# Interface edits in a minibinder designed against a Lactococcus acetyltransferase

The target was an acetyltransferase from Lactococcus.

Target sequence: MELKSERISIREFRADDVTDLYEILGDEKVMFYCEPAYSFEMTKAFLIEFCLGKRPVPAFALVLKTSGKVIGYLLFKSLDSKNEKLFELGWWINQKFWRQGFAYEACQLLINHAFTEKIADRIVSETIDQNRAKSLMEKLGMTKIELEKRQEKDNSGLLHDVIWYELKNK

Starting binder sequence: SNTYSLANSPMMPSREAGRKMMRELRKLYRQGLPEEEFREKAKEILKKYGFGELRIEAFLDHILRAVRQ

Predicted structure:
């Protein structure tokens, strides 16, 4: 699968993406609301075993068309559901490319493809970063469906609510 | 303290699976096993949750650091 828009493309990962992926998952600010940043060796193992090795393919590279640089990691994985094609969506963007609309552009491209091609019936996302992630999920047209009070910590140890959002294919 | 956040984790199949794995690892840690035995049993828990040998080798210390806090 390769999806294209004006500035970006979305494709499966390749083995030679490891350095660009490390710039994302090895960045403590990018990973702050998730888990401690990865070492290079962790990133390489994750790329090989999860990104390249798991089926159906659970994650995709966000590529800047002008340079070919991977600037984002997009989680789009099937959740086992008995009655519908349910997917989880997540995004991690290289810090140097924040606040330029890349997350929205990438998520919209993925969502539109998945719904048009009937790959997904419903897409869910979760976050503990209530400021930036909440705003983006609402801009994508997602609806809040659940709040789990003070269930998860960020990397500083502060407890946050976990907020779940969904988008249904019509 | 629980410093390993699993919300939006790129490596876990679901947030619930990640929480279950960490709970099992912490329960194991509280048994006070010798280090070598603890690490071997921790690897079996990681395998149960879908980690292959490559990720186990690279991630074990990262995960156990969070478990021991």
């Amino acid at each position: 699968m390769e999806l294209k828009s004006e500035r970006i493309s979305i494709r499966e990962f390749r083995a030679d993406d490891v350095t660009d992926l490390y710039e994302i998952l090895g960045d403590e600010k990018v990973m702050f609301y998730c888990e401690p940043a990865y070492s290079f060796e962790m990133t390489k193992a994750f790329l090989i075993e999860f990104c390249l090795g798991k089926r159906p393919v659970p994650a995709f590279a966000l590529v800047l068309k002008t340079s070919g640089k991977v600037i984002g990691y997009l989680l789009f994985k099937s959740l086992d559901s008995k009655n519908e094609k349910l997917f989880e969506l997540g995004w991690w963007i290289n810090q140097k490319f924040w606040r330029q609309g890349f997350a929205y552009e990438a998520c919209q491209l993925l969502i539109n493809h998945a719904f048009t091609e009937k790959i997904a019936d419903r897409i869910v996302s979760e976050t503990i970063d209530q400021n930036r992630a909440k705003s983006l999920m609402e801009k994508l047209g997602m609806t809040k469906i659940e709040l789990e009070k003070r269930q998860e910590k960020d990397n500083s140890g502060l407890l946050h609510d976990v907020i779940w959002y969904e988008l249904k294919n019509k | 303290s629980n410093t390993y956040s699993l919300a939006n984790s790129p490596m876990m199949p679901s947030r619930e699976a990640g929480r279950k794995m960490m709970r099992e690892l912490r329960k194991l840690y509280r048994q006070g096993l010798p280090e070598e035995e603890f690490r071997e049993k921790a690897k079996e828990i990681l395998k149960k949750y879908g980690f292959g040998e490559l990720r186990i080798e690279a991630f074990l210390d990262h995960i156990l650091r969070a478990v021991r806090q």

All structures and outcomes described here were predicted by computation, and none was measured.

## A7M/R15Q

The binder's loop residue A7 lay only loosely against the target, while R15, in helix 1, formed salt bridges with target E126 and E152. Under A7M/R15Q, predicted binding was impaired relative to the starting design, which remained the incumbent. M7 packed against target E152 and Q15 hydrogen-bonded to E126, but the binder shifted and both position 15 and binder R19 lost their salt bridges. Removing a positive charge beside an acidic patch was a plausible cause, although the edits were not separated.

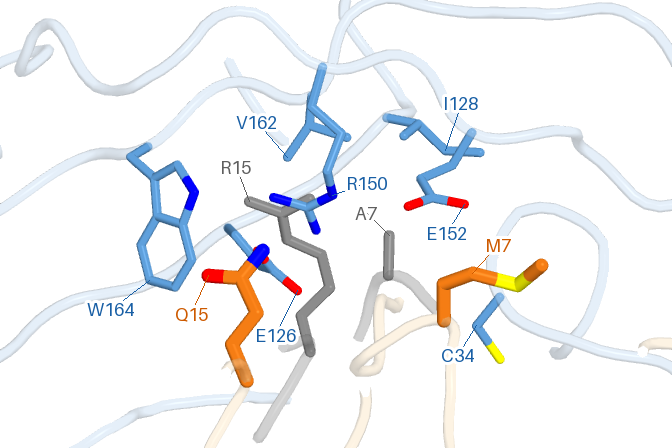
R15Q and A7M near target E126, E152 and W164, with old side chains in gray, new ones in orange and target residues in blue. Throughout, dashed lines are the polar contacts of just the one model drawn; some don't hold up in repeat predictions, and the text doesn't count them.

## H62Y

H62, in the binder's helix 3, rested against target P36 and M42. Introducing H62Y raised predicted binding, and this variant became the incumbent. The tyrosine kept those contacts, reached target Y38 and hydrogen-bonded to the backbone of P36. Its larger ring probably covered the nonpolar surface more fully while placing a hydroxyl beside a polar partner.

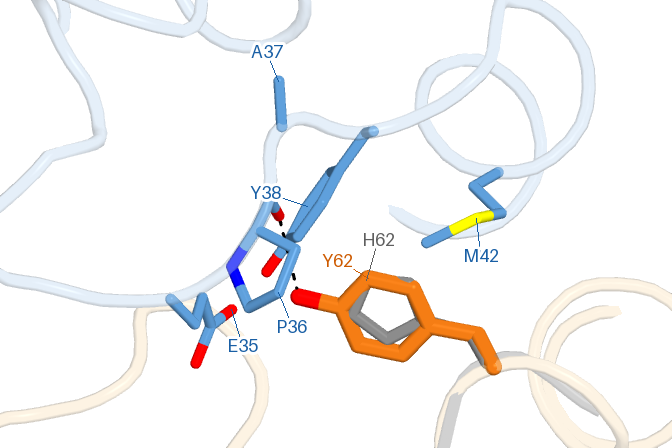
H62Y beside target P36, Y38 and M42.

## S1L

The binder's first residue, S1, only grazed the target around W98 and R99. The calculations placed S1L about level with the incumbent, and it was not retained. Leucine made similarly faint contacts near target W91, W98 and R132, suggesting that this terminus was too loosely held to exploit a hydrophobic side chain.

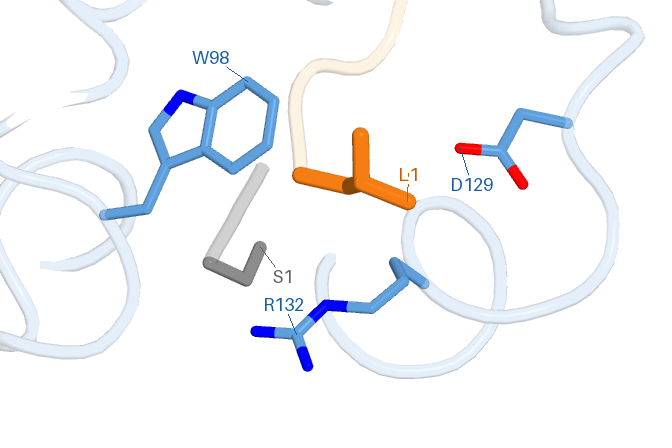
S1L near target W98, D129 and R132, with the old binder superimposed on the new pose.

## Y62K

Binder Y62 lay against target P36, Y38 and M42 and hydrogen-bonded to the P36 backbone. Y62K made the design bind far worse in the prediction. Lysine gained a salt bridge with target E35 but lost the Y38 contact and the hydrogen bond, and some helix 1 salt bridges also disappeared. An ion pair was apparently a poor substitute for a well-seated ring.

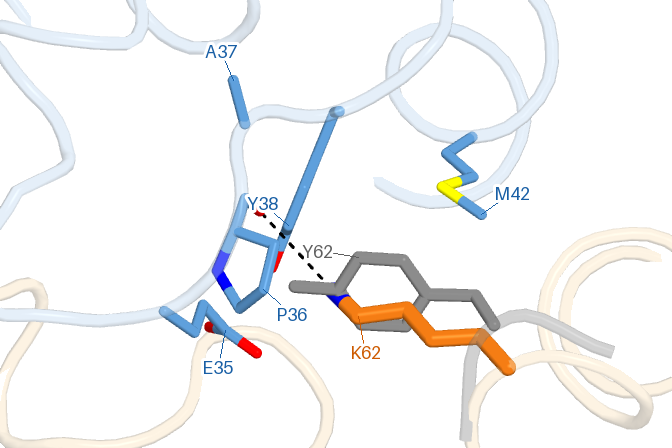
Y62K among target E35, P36, Y38 and M42.

## Y62F

Y62F removed only the hydroxyl through which binder Y62 bonded to the backbone of target P36. Predicted binding was weakened relative to the incumbent. Phenylalanine still packed against target P36, Y38 and M42, and also met E35, so the missing hydrogen bond was the likeliest explanation.

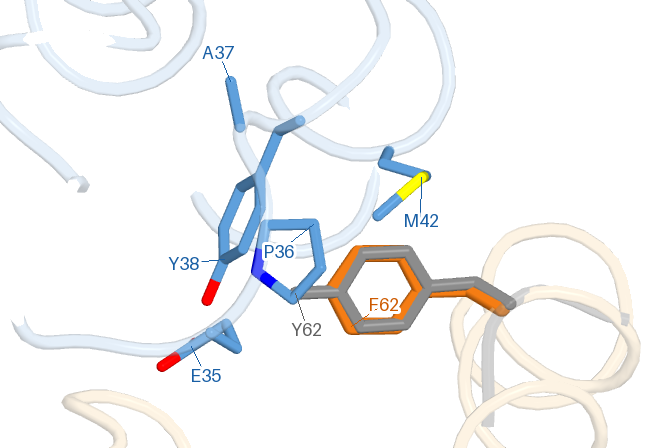
Y62F beside target E35, P36, Y38 and M42.

## N2Y

N2, in the binder's N-terminal loop, lay against target R132. Under N2Y, modelled binding was essentially preserved, and the incumbent stood. The pose shifted, the tyrosine settled on target P36, and binder Y62 gained a hydrogen bond to E35. These gains may have offset the loss of salt bridges from binder R15 to target E152 and from R19 to E148.

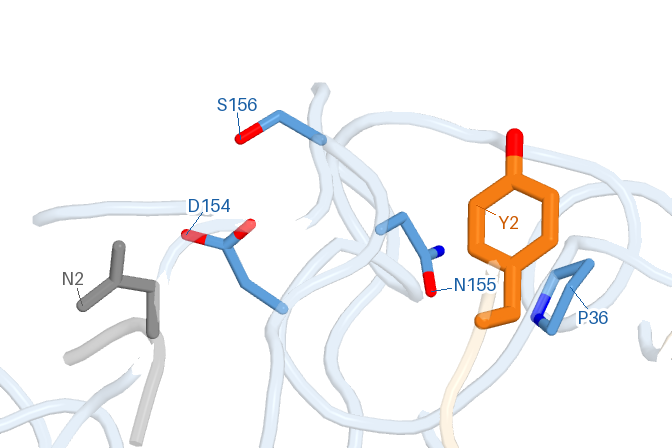
N2Y near target P36 and N155, with the old binder superimposed on the new pose.

## F59Y

F59, in the binder's helix 3, packed against target Y38, M42 and F46. Introducing F59Y lowered predicted binding sharply. Tyrosine hydrogen-bonded to the backbone of target M42 but lost F46, as did binder R55, and helix 1 gave up some salt bridges. The hydroxyl probably kept the ring from seating properly in this hydrophobic patch.

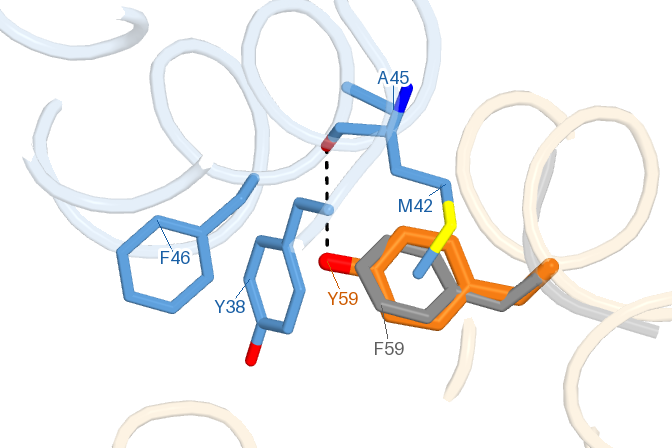
F59Y against target Y38, M42 and F46.

## P10A

The binder's loop residue P10 sat among the aromatic target residues F46, Y73 and W92. P10A was computed to be roughly level with the incumbent and was not kept. Alanine retained only the F46 contact. The contacts did not explain why this loss of packing cost so little.

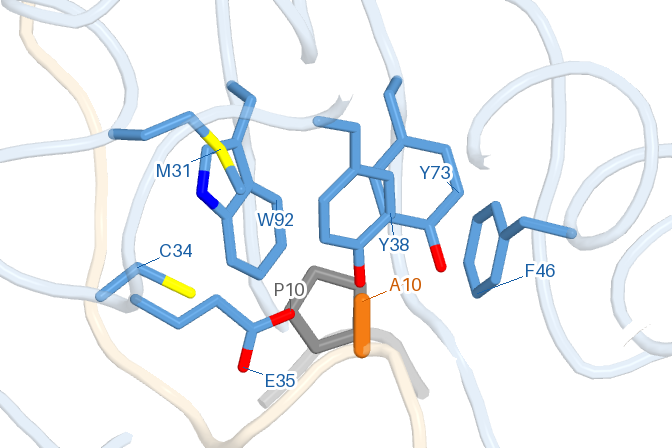
P10A among target F46, Y73 and W92.

## N2K/F59G

This variant replaced binder N2, which touched target R132, and F59, which lay on Y38, M42 and F46. Together the edits made the design bind far worse in the model. K2 found no stable partner, G59 hardly reached target M42, and the binder moved. Loss of the phenyl ring was the likelier cause, though this pair could not establish it.

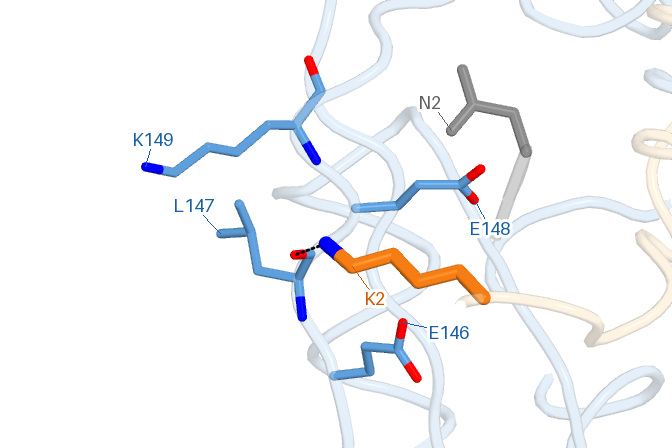
N2K near target E146, E148 and K149, with the old binder superimposed on the new pose.

## L6Y

The binder's loop residue L6 made only marginal contact with target Y33, C34, E126 and T127. With L6Y, predicted binding was about unchanged, and leucine was kept. Tyrosine packed extensively along target L89 to W92 and against S125, E126 and M137, forming hydrogen bonds with E88 and the backbones of W91 and E126. Why this brought no clear gain was not evident from the contacts.

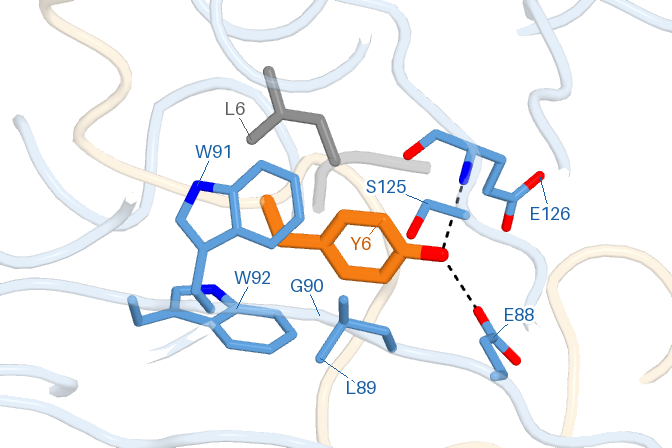
L6Y beside target E88, W91, W92 and E126.

## S14I/R19K

Binder S14 brushed target K77, while R19, in helix 1, formed salt bridges with E148 and E152. Under S14I/R19K, predicted binding was impaired. I14 remained peripheral, K19 lost the salt bridges, and binder M11 and M12 lost their respective contacts with target F46 and K77. Lysine may have lacked the reach and hydrogen-bonding geometry of arginine, but a contribution from S14I could not be excluded.

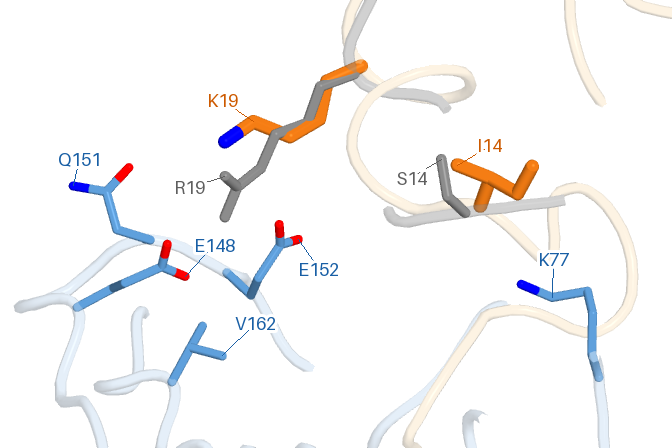
R19K and S14I near target K77, E148 and E152.

## A7I/E53V

Both binder residues lay at the margin of contact, A7 near target E126 and I128, and E53, in helix 3, near E49. Introducing A7I/E53V lowered predicted binding. I7 packed against target E126, and V53 stayed marginal. The contacts offered no clear explanation, and neither edit could be singled out.

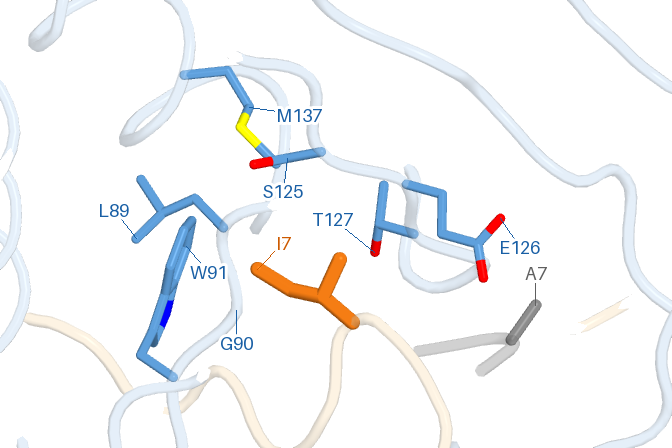
A7I near target W91, E126 and T127, with the old binder superimposed on the new pose.

## T3I/S9N

In the binder's N-terminal loop, T3 touched target R132 and S9 hydrogen-bonded to E35. The prediction placed T3I/S9N below the incumbent. I3 packed against target W91, R132, A133 and L136, and N9 kept the bond to E35, but binder P10 lost Y73 and R15 lost V162. Either edit might have disturbed the seating of the loop.

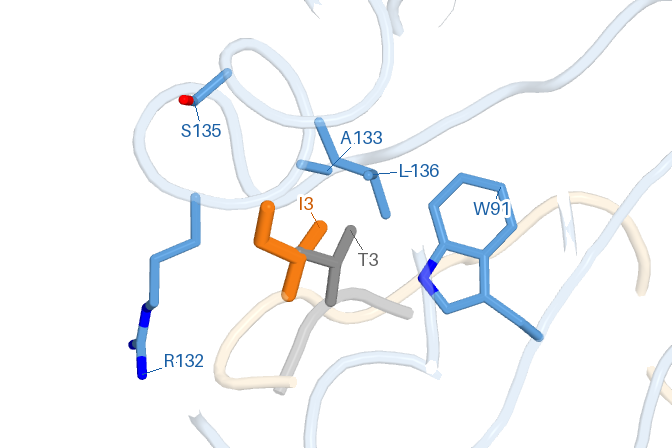
T3I beside target W91, R132, A133 and L136.

## P10H/L54F

Binder P10 rested on target F46, Y73 and W92, and L54, in helix 3, on I48 and E49. P10H/L54F made the design bind worse in the model. H10 hydrogen-bonded to target E35, Y38 and Y73, and F54 added contact with A45, but the pose shifted and binder R55 lost F46. One or both of the bulkier side chains may have displaced the binder.

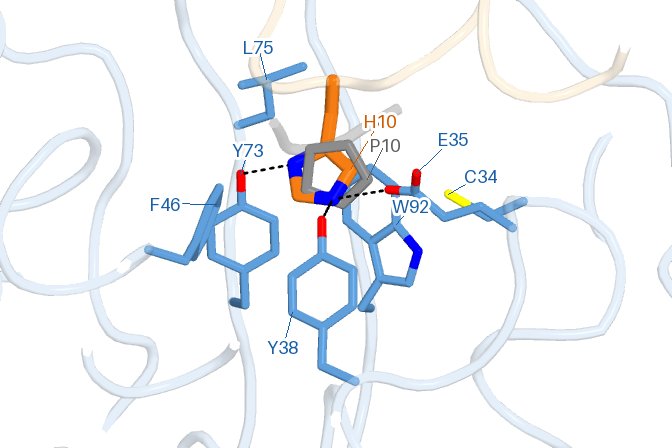
P10H among target E35, Y38, F46, Y73 and W92.

## T3F

This edit changed only binder T3, the loop residue against target R132. Predicted binding was about unchanged with T3F, which was not adopted. The ring left R132 and merely skimmed target Y33 and D129, again suggesting a mobile terminus that contributed little.

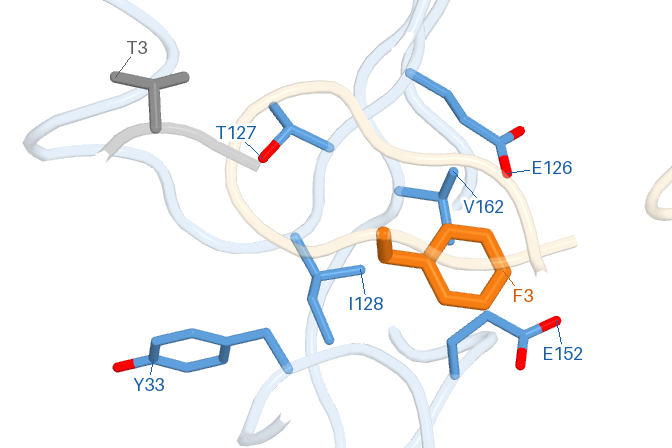
T3F near target Y33 and I128, with the old binder superimposed on the new pose.

## R55D

R55, in the binder's helix 3, packed against target A45, F46 and E49 and formed a salt bridge with E49, while lying close to the positive K54 of the target. Under R55D, predicted binding was severely impaired. Aspartate hydrogen-bonded to the backbone of target F46 but no longer packed against that residue, and it brought a negative charge next to E49. Repulsion and reduced nonpolar contact probably acted together.

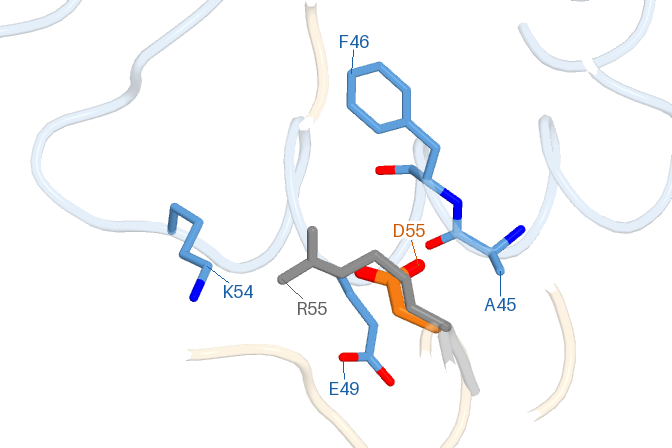
R55D beside target A45, F46, E49 and K54.

## G52P

G52, in the loop before the binder's helix 3, made a backbone hydrogen bond to target E49. Introducing G52P lowered predicted binding greatly. The variant could not be placed reliably on the target, so its contacts were unknown. Proline lacks an amide hydrogen and restricts the backbone, and either property could have disrupted this turn.

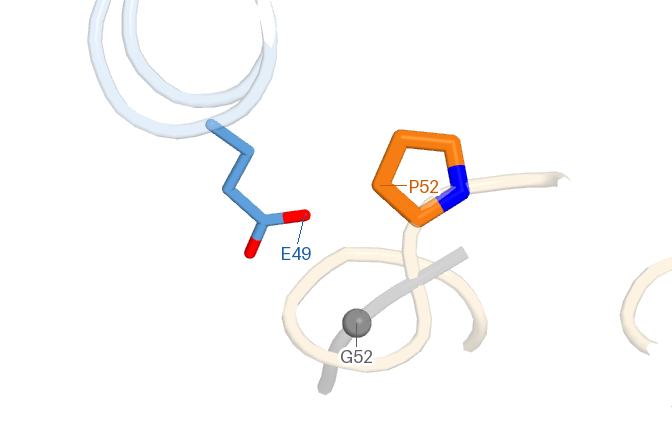
G52P near target E49.

## F59M

F59M replaced the binder ring lying on target Y38, M42 and F46 with a flexible nonpolar chain. The calculations placed it far below the incumbent. Methionine kept only the M42 contact. Like tyrosine and glycine, it failed to pack against target F46, which suggested that the site needed the shape of phenylalanine as well as its hydrophobicity.

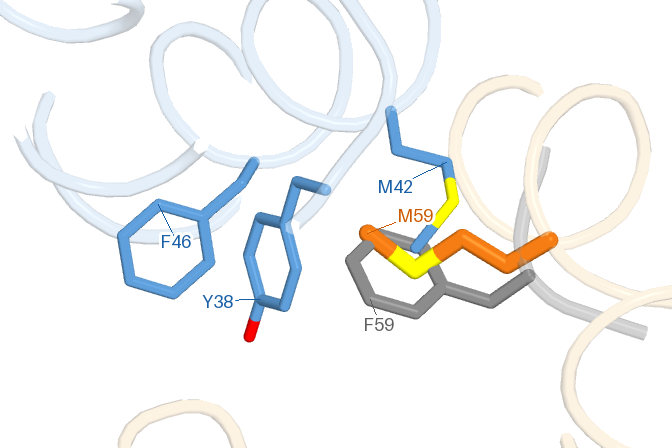
F59M beside target Y38, M42 and F46.

## A7G/R55M

Binder A7 lay loosely near target Y33 and E126, while R55 packed against A45, F46 and E49 and paired with the charge of E49. A7G/R55M made the design bind better in the prediction, and the variant became the incumbent. M55 kept the packing and the backbone hydrogen bond to target E49, giving up both the salt bridge and the like-charge approach to K54. G7 remained marginal, but binder L6 gained contact with target E126. Relief of repulsion, a more flexible loop or both could have been responsible, as neither edit was tested alone.

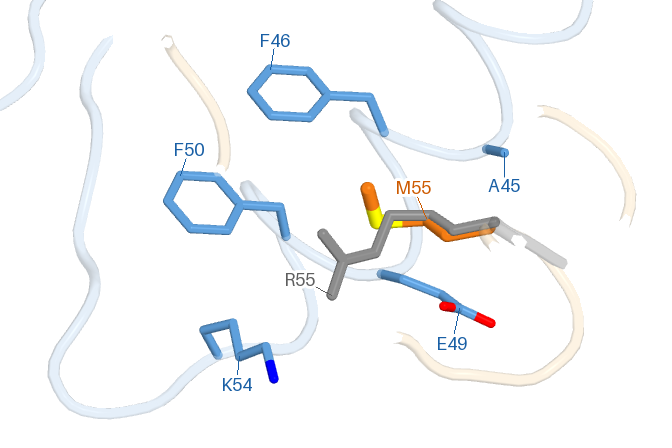
R55M against target A45, F46, E49 and K54.

## The final design

The best design carried A7G/R55M/H62Y. It was predicted to bind far better than the starting design, and its interface was modelled with confidence.

Final binder sequence: SNTYSLGNSPMMPSREAGRKMMRELRKLYRQGLPEEEFREKAKEILKKYGFGELMIEAFLDYILRAVRQ

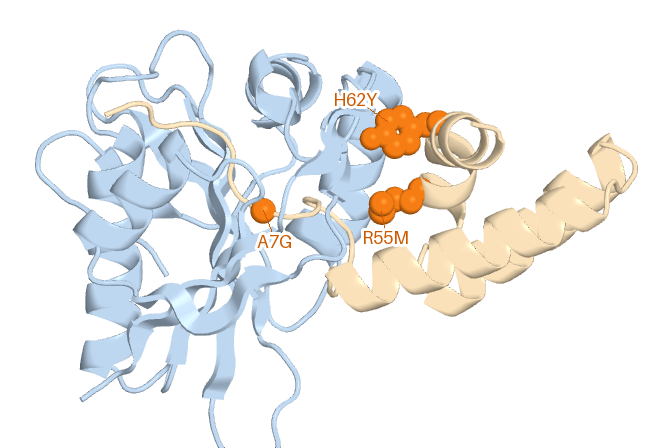
The final complex, with the target in pale blue, the binder in pale orange and the side chains that differ from the start as orange spheres.

## What the predictions favored

The clearest preferences lay where the binder's helix 3 covered target P36, Y38, M42, A45 and F46. The predictions favored phenylalanine at binder position 59, and tyrosine at 62, where both the ring and the hydroxyl appeared useful. Position 55 suited a long side chain able to pack on target F46, and its salt bridge appeared dispensable. Glycine was favored over proline at 52, whose backbone bonded to target E49.

More tentatively, because the evidence came from paired edits, the predictions favored arginines at binder positions 15 and 19, facing the acidic target residues E126, E148 and E152, and a small residue at 7. Binder positions 1, 2, 3, 6 and 10 each tolerated a single substitution without clear benefit, even when it added contacts. The changes to avoid were a negative charge at 55, proline at 52, lysine at 62, and any replacement at 59 that gave up the packing against target F46.